Biochemist: What is the target, and where is the site?

Structural biologist: It is a DUF6894 domain-containing protein from Microvirga, possibly just one domain. The modelled site spans strands, loops and a helix.

Biochemist: The target sequence is: MPRFYFDVRDGAKFMPDDAGVELDSLEAAQRVAAEAAAEAAAKIGQDCLLQDDAQDVRVEVRNEHRQRVLTVTVSLEIHRVEPPPCA

The starting antibody Fv is: VH: EVQLVESGPALVKPTQTLTLTCSFSGFSLSNPDIRVSWIRQPPGKALEWLALIGYAEGQDYITYSSSLKTRLTISKDTSKSQVVLTMTNMDPVDTATYYCARLSLLDRPTPLTIDLWGRGTLVTVSS VL: QPVLTQPPSASGTPGQRVTISCSGSSSNKYLSIVSWYQQVPGTAPKLLIYGSDKRASGVPDRFSGSKSATSASLAISGLQSEDEADYYCAAWDGTGKNILVFGGGTKLTVL

Modelled complex:
């Protein structure tokens, strides 16, 4: 069963996946990558983006030969529709 | 040959910061298929992973044990072929043998695996 | 934090076959790939098995590994007195986390 690796890129920060996971197909790897990207994007939202109004999280999938085979991007945008409460 | 040697104080007082150095030879941390990790073992107890440092895509990356993350810092000194671990606010429960270990790619389908351990260094935390 | 569970002890007599289990939480699918380490008392651990079933260089054929979805097993056949040691399994925790987890260890006594 082929092994895929799910590296995460968050702006300039890169975090390689040392573990990988065995999956039946590239389509299964795409679903895992989408879940990982959504999870990473959720963590950024929890950390409060005070100075940026957009940020991309990208999961870059490598096959068992450690070659890039697909990328999934999730974008987080902050749109402020009211002025700050005080100043 | 490939070697890992731990060094640091044998005795640390409670609240002090521990600094441990892993001096290595025979490999490079610029190799994206290699990591260095710290593991500890209290006397008579199980192994506990602490931290890992590696290199990928032109940058270092670091992971820490979630339970000890706020107390740990791992770094490297490439000019000396060394990896350094600091652990703040030491307590008697932190008394353990501290190991430096190398992870490498033994088989391409397999995840990186610890294939070499240092001899370990005993650190006692006592007043 | 994921946990790898091993029996705290195991025993056998010379020539017997002994197995040591390593089981994880059912929610951690990445525990299907494990490595095994032998630690003779007073020494550093050494790699026995990687990739769940592959022997490291210099490891005798009487050591073997196997796996299922959430557990792994180390088997030692033809047990010898020199096999008396502590045995640990280890696995990575989760995609992209790069956190290594050890089992609690099994003390093997050769009677």

Structural biologist: HC and LC mark its heavy and light chains, each numbered sequentially. All structures and binding effects here are computed predictions, not laboratory measurements.

Biochemist: How would you classify the first round, HC E57Y and R108H with LC N98T?

Structural biologist: Strongly affinity-reducing, by prediction, so the start remains the running best. Originally, HC Glu57 forms salt bridges with target Arg9 and Arg68, HC Arg108 hydrogen-bonds to target His65, and LC Asn98 to the target backbone at Pro16 and Asp18. The variant has no reliable placement, so blame cannot be assigned.

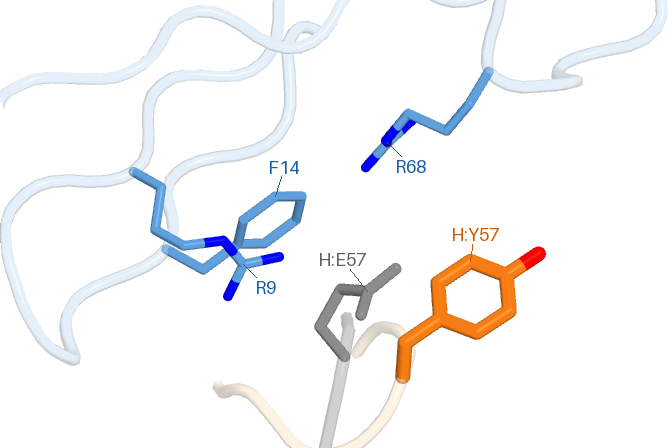
HC E57Y overlaid on the earlier pose near target Arg9, Phe14 and Arg68, with the old side chain gray, the new orange and the target blue. These views use one predicted model apiece and draw its polar contacts as dashes; the text goes by what most predictions agree on, which may be fewer bonds.

Biochemist: How does HC R108L rank against the running best?

Structural biologist: The variant is predicted to bind more strongly and is carried forward. HC Arg108, in CDR-H3, sits close to target Arg66, another positive charge. Leucine gives up the His65 contacts but keeps the backbone hydrogen bond to Arg66, so relief of repulsion probably explains the gain.

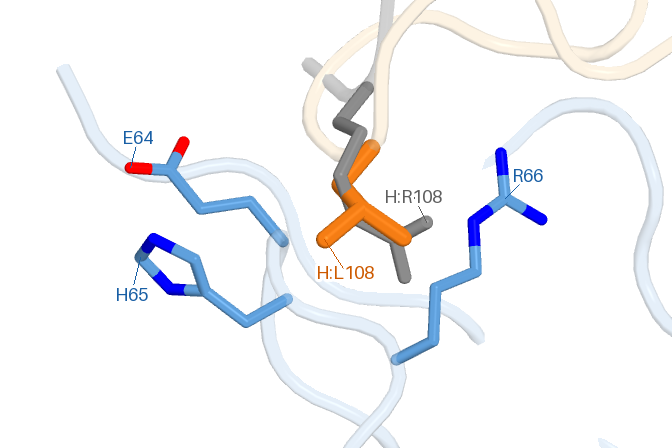
HC R108L with target Glu64, His65 and Arg66.

Biochemist: Should I prioritize HC R35S, Y61L and L108W together?

Structural biologist: No, predicted binding falls sharply. The substitutions remove HC Arg35's salt bridge to target Asp18, replace the ring resting on target Pro16 and add bulk near target Arg66. Any could matter, and the model cannot dock this variant convincingly.

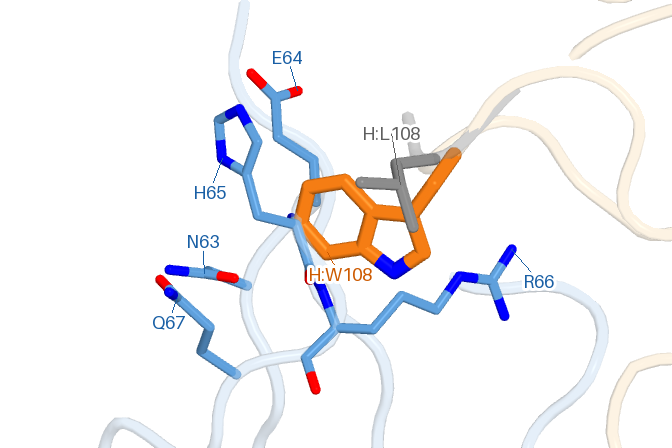
HC L108W overlaid on the earlier pose near target Glu64, His65 and Arg66.

Biochemist: Where would you class HC Y61S, P111Y and L112F?

Structural biologist: As affinity-reducing in the model, so we keep the running best. HC Ser61 still meets target Pro16, and HC Phe112 lies more fully against target Asp18 than leucine does. But HC Pro111's packing on target Arg3 disappears, with tyrosine only grazing target Tyr5 and Ala19. That may contribute, though nothing isolates it.

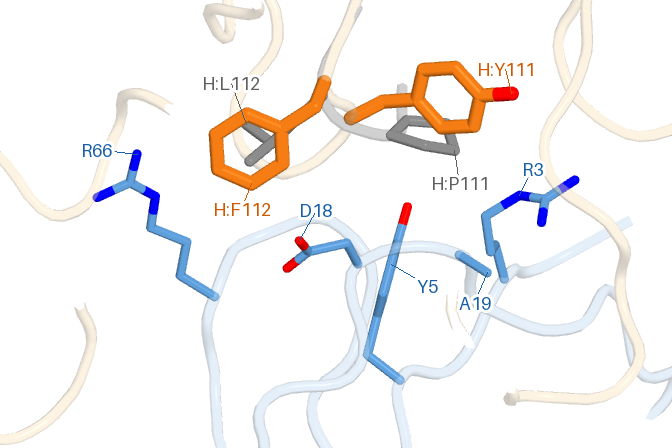
HC P111Y and L112F with target Arg3, Tyr5, Asp18, Ala19 and Arg66.

Biochemist: Which binds more strongly, HC P109E or the running best?

Structural biologist: The running best, by prediction. HC Pro109 brushes target Arg3, Tyr5 and Glu64, while glutamate only skims Arg3. These light contacts explain little. Proline may brace CDR-H3, or an acid may be unwelcome near Glu64.

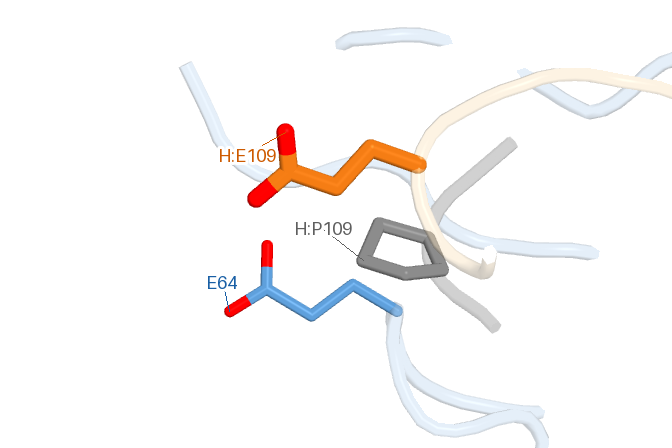
HC P109E with target Glu64.

Biochemist: Is HC R35I and T110Y with LC N98Y worth making?

Structural biologist: No, expected binding drops steeply, and no trustworthy complex emerges. Isoleucine cannot replace HC Arg35's salt bridge to target Asp18. Bulky rings also replace HC Thr110, whose backbone bonds to target Arg66, and LC Asn98, which bonds to the target backbone. Their effects are inseparable.

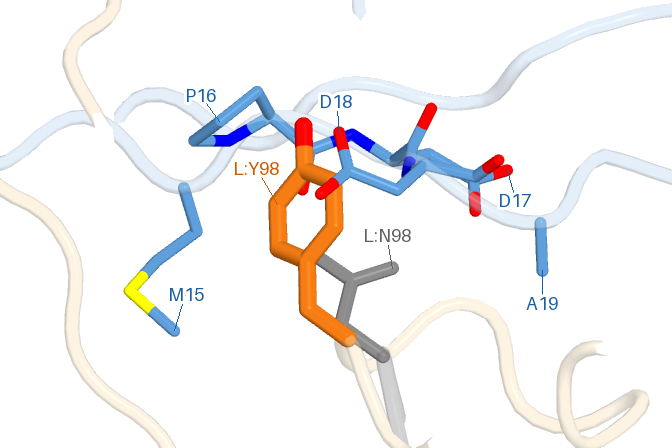
LC N98Y overlaid on the earlier pose near target Pro16, Asp17 and Asp18.

Biochemist: How do you classify LC G96L?

Structural biologist: Predicted affinity-reducing, so it is set aside. LC Gly96, in CDR-L3, just reaches target Asp17, whereas leucine finds no lasting partner. HC Pro111 also shifts from target Arg3 to Ala19. In this setting, the added bulk seems to earn nothing.

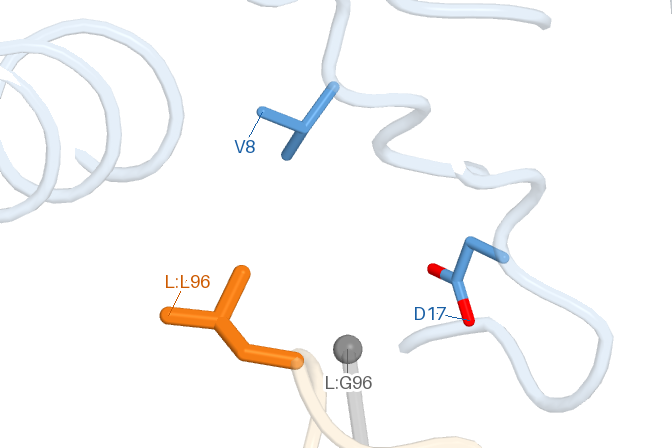
LC G96L with target Val8 and Asp17.

Biochemist: Rank LC V34D against the running best.

Structural biologist: The variant appears stronger in the model and becomes the running best. Neither residue at this CDR-L1 position steadily touches the target, so the effect is presumably indirect. Salt bridges appear from HC Asp33 to target Arg66 and from HC Glu57 to target Arg68, while LC Ile33 leaves target Arg3. The contacts don't reveal the cause.

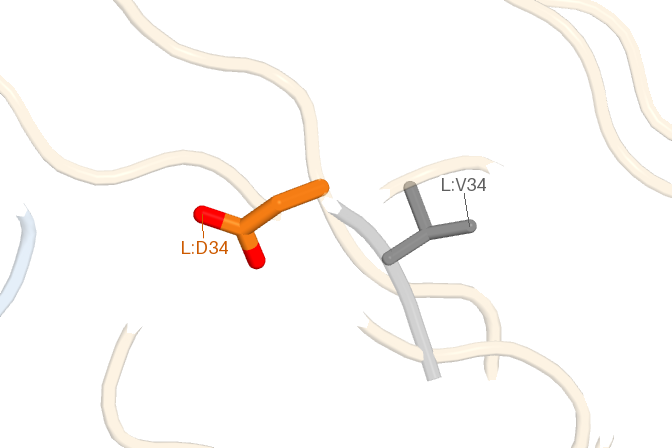
LC V34D, with no target residue near enough to draw.

Biochemist: Should LC G96T be a priority?

Structural biologist: Not particularly, as predicted binding is about unchanged, and glycine stays. It lightly touches target Phe6, Met15 and Asp17, while threonine packs against the target helix at Ala36. Losses elsewhere, including HC Tyr61's hydrogen bond to target Asp18, may offset that.

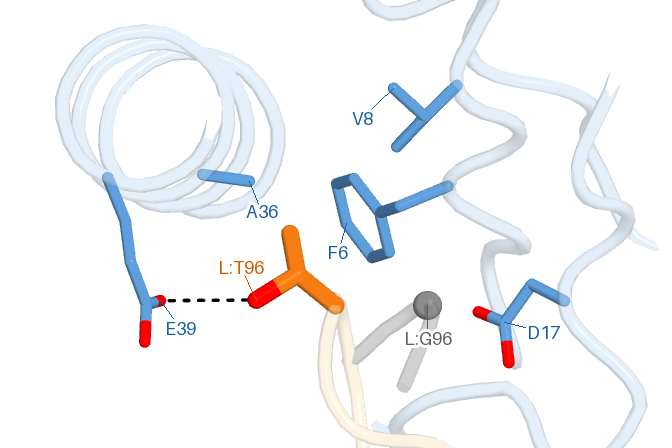
LC G96T with target Phe6, Asp17, Ala36 and Glu39.

Biochemist: What class fits HC L52V with LC Y30Q and N98F?

Structural biologist: Affinity-reducing, as computed, so none is kept. HC position 52 loses a faint contact with target Asp18. LC Tyr30 covers target Val21 and Val32 and hydrogen-bonds to Glu35, all of which glutamine merely brushes. LC Phe98 packs against target Val8 and Met15 through Asp17, but lacks asparagine's hydrogen bonds. The new packing apparently cannot repay the combined losses.

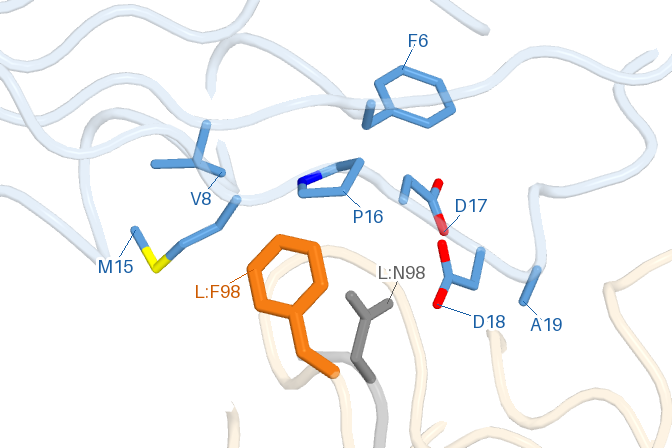
LC N98F with target Val8, Met15, Pro16, Asp17 and Asp18.

Biochemist: How does HC L108V and P111G with LC G96T compare?

Structural biologist: It looks equivalent in predicted binding, so the running best stands. HC Val108 loses leucine's slight contacts. HC Gly111 trades packing on target Arg3 and Ala19 for a backbone hydrogen bond with Ala19. LC Thr96 meets target Ala36 and hydrogen-bonds to Glu39, but the salt bridges to target Arg66 and Arg68 vanish. Gains and losses plausibly cancel.

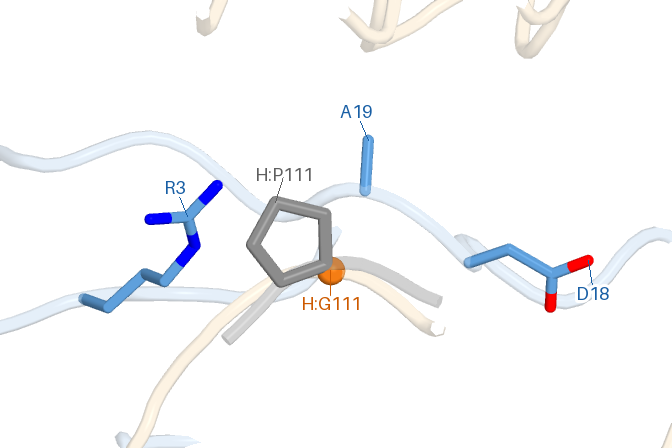
HC P111G with target Arg3, Asp18 and Ala19.

Biochemist: Would you prioritize HC L112F with LC T95I and G96L?

Structural biologist: Yes, predicted binding rises, making this the running best. HC Phe112 preserves leucine's packing and backbone bond with target Asp18. LC Ile95 keeps threonine's contacts with target Phe6 and Val21, losing Val32. LC Leu96 now rests on the target helix at Ala36 and Glu39. G96L alone fared worse before LC V34D, so its neighbours probably matter, and no single substitution can take the credit.

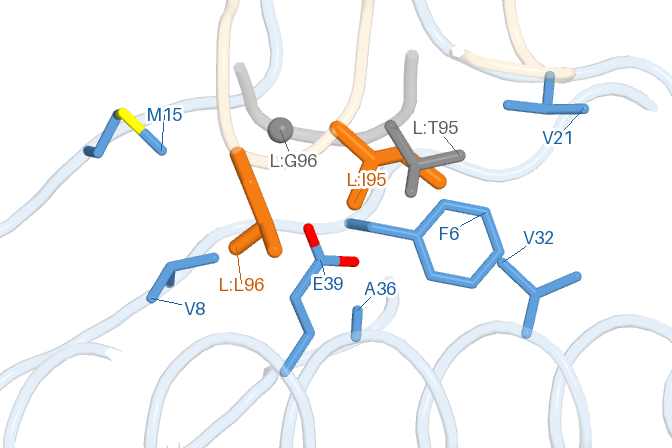
LC T95I and G96L with target Phe6, Val21, Val32, Ala36 and Glu39.

Biochemist: How would you classify HC L108M?

Structural biologist: Neutral, by prediction, so leucine stays. Both side chains only skim target Glu64 and Arg66. That fits the idea that removing the positive charge matters more here than packing.

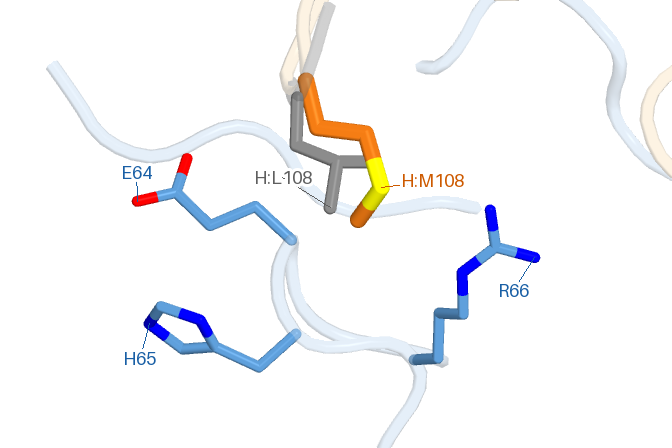
HC L108M with target Glu64, His65 and Arg66.

Biochemist: Which ranks higher, LC W92T or the running best?

Structural biologist: The running best is predicted to bind far more strongly. LC Trp92, in CDR-L3, lies across target Asp18 and Ala19, while threonine reaches only Ala19. With this substitution isolated, the broad ring looks important, probably for covering that loop.

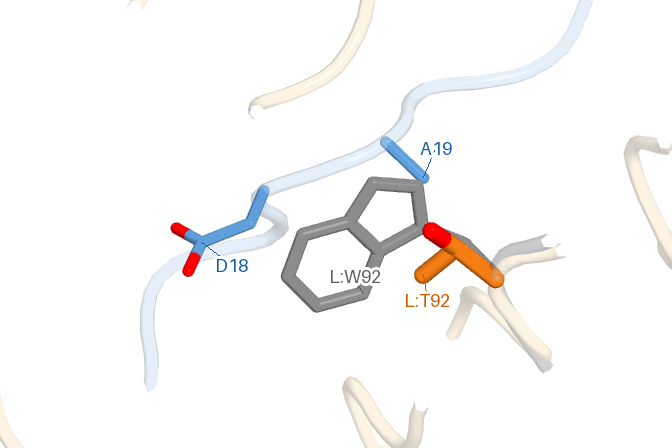
LC W92T with target Asp18 and Ala19.

Biochemist: Should I pick HC R35A, A56M and Y61V for making?

Structural biologist: No, computed binding falls heavily. HC Ala35 loses the salt bridge to target Asp18. HC Met56 keeps alanine's contacts with target Phe14 and Pro16, while HC Val61 holds Pro16 but loses Met15. HC Gln59's hydrogen bonds to the target backbone also disappear. Every variant lacking HC Arg35 fares much worse, although each carries other substitutions.

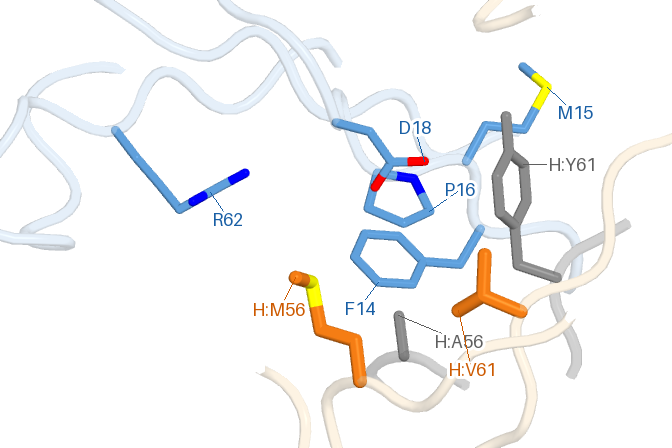
HC A56M and Y61V with target Phe14, Met15, Pro16 and Asp18.

Biochemist: Which design is best overall?

Structural biologist: The one carrying HC R108L and L112F with LC V34D, T95I and G96L. It is predicted to bind far better than the start, with moderate confidence in its interface.

Its sequence is: VH: EVQLVESGPALVKPTQTLTLTCSFSGFSLSNPDIRVSWIRQPPGKALEWLALIGYAEGQDYITYSSSLKTRLTISKDTSKSQVVLTMTNMDPVDTATYYCARLSLLDLPTPFTIDLWGRGTLVTVSS VL: QPVLTQPPSASGTPGQRVTISCSGSSSNKYLSIDSWYQQVPGTAPKLLIYGSDKRASGVPDRFSGSKSATSASLAISGLQSEDEADYYCAAWDGILKNILVFGGGTKLTVL

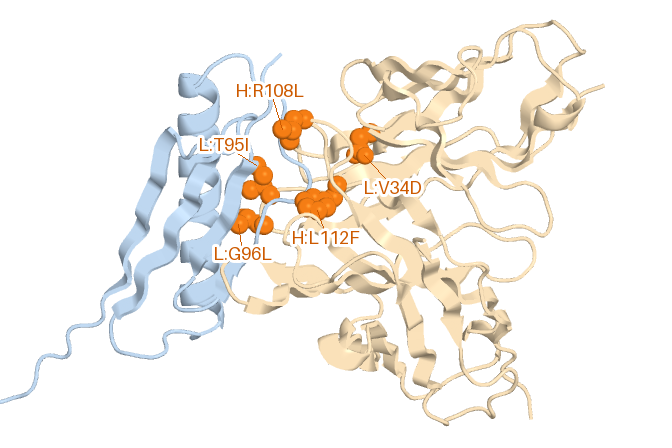
The final complex, with the target pale blue, the binder pale orange and side chains differing from the start as orange spheres.

Biochemist: So what does this target want from a binder?

Structural biologist: The predictions favor surrounding target Asp18 with a positive charge at HC Arg35, a broad ring at LC Trp92 and an amide at LC Asn98 that bonds to the target backbone. Only the tryptophan is tested alone. They also favor aromatic cover from HC Tyr61 over target Met15 and Pro16, and from LC Tyr30 over target Val21 and Val32.

Acidic HC Asp33 and Glu57 suit target Arg66 and Arg9, while HC position 108 prefers an uncharged leucine or methionine. Aliphatic LC Ile95 and Leu96 suit target Phe6, Val21 and Ala36, but are favored only in company with HC Phe112 and LC Asp34. The predictions argue against a positive charge beside target Arg66, glutamate in place of HC Pro109, and stripping away the side chains around target Asp18.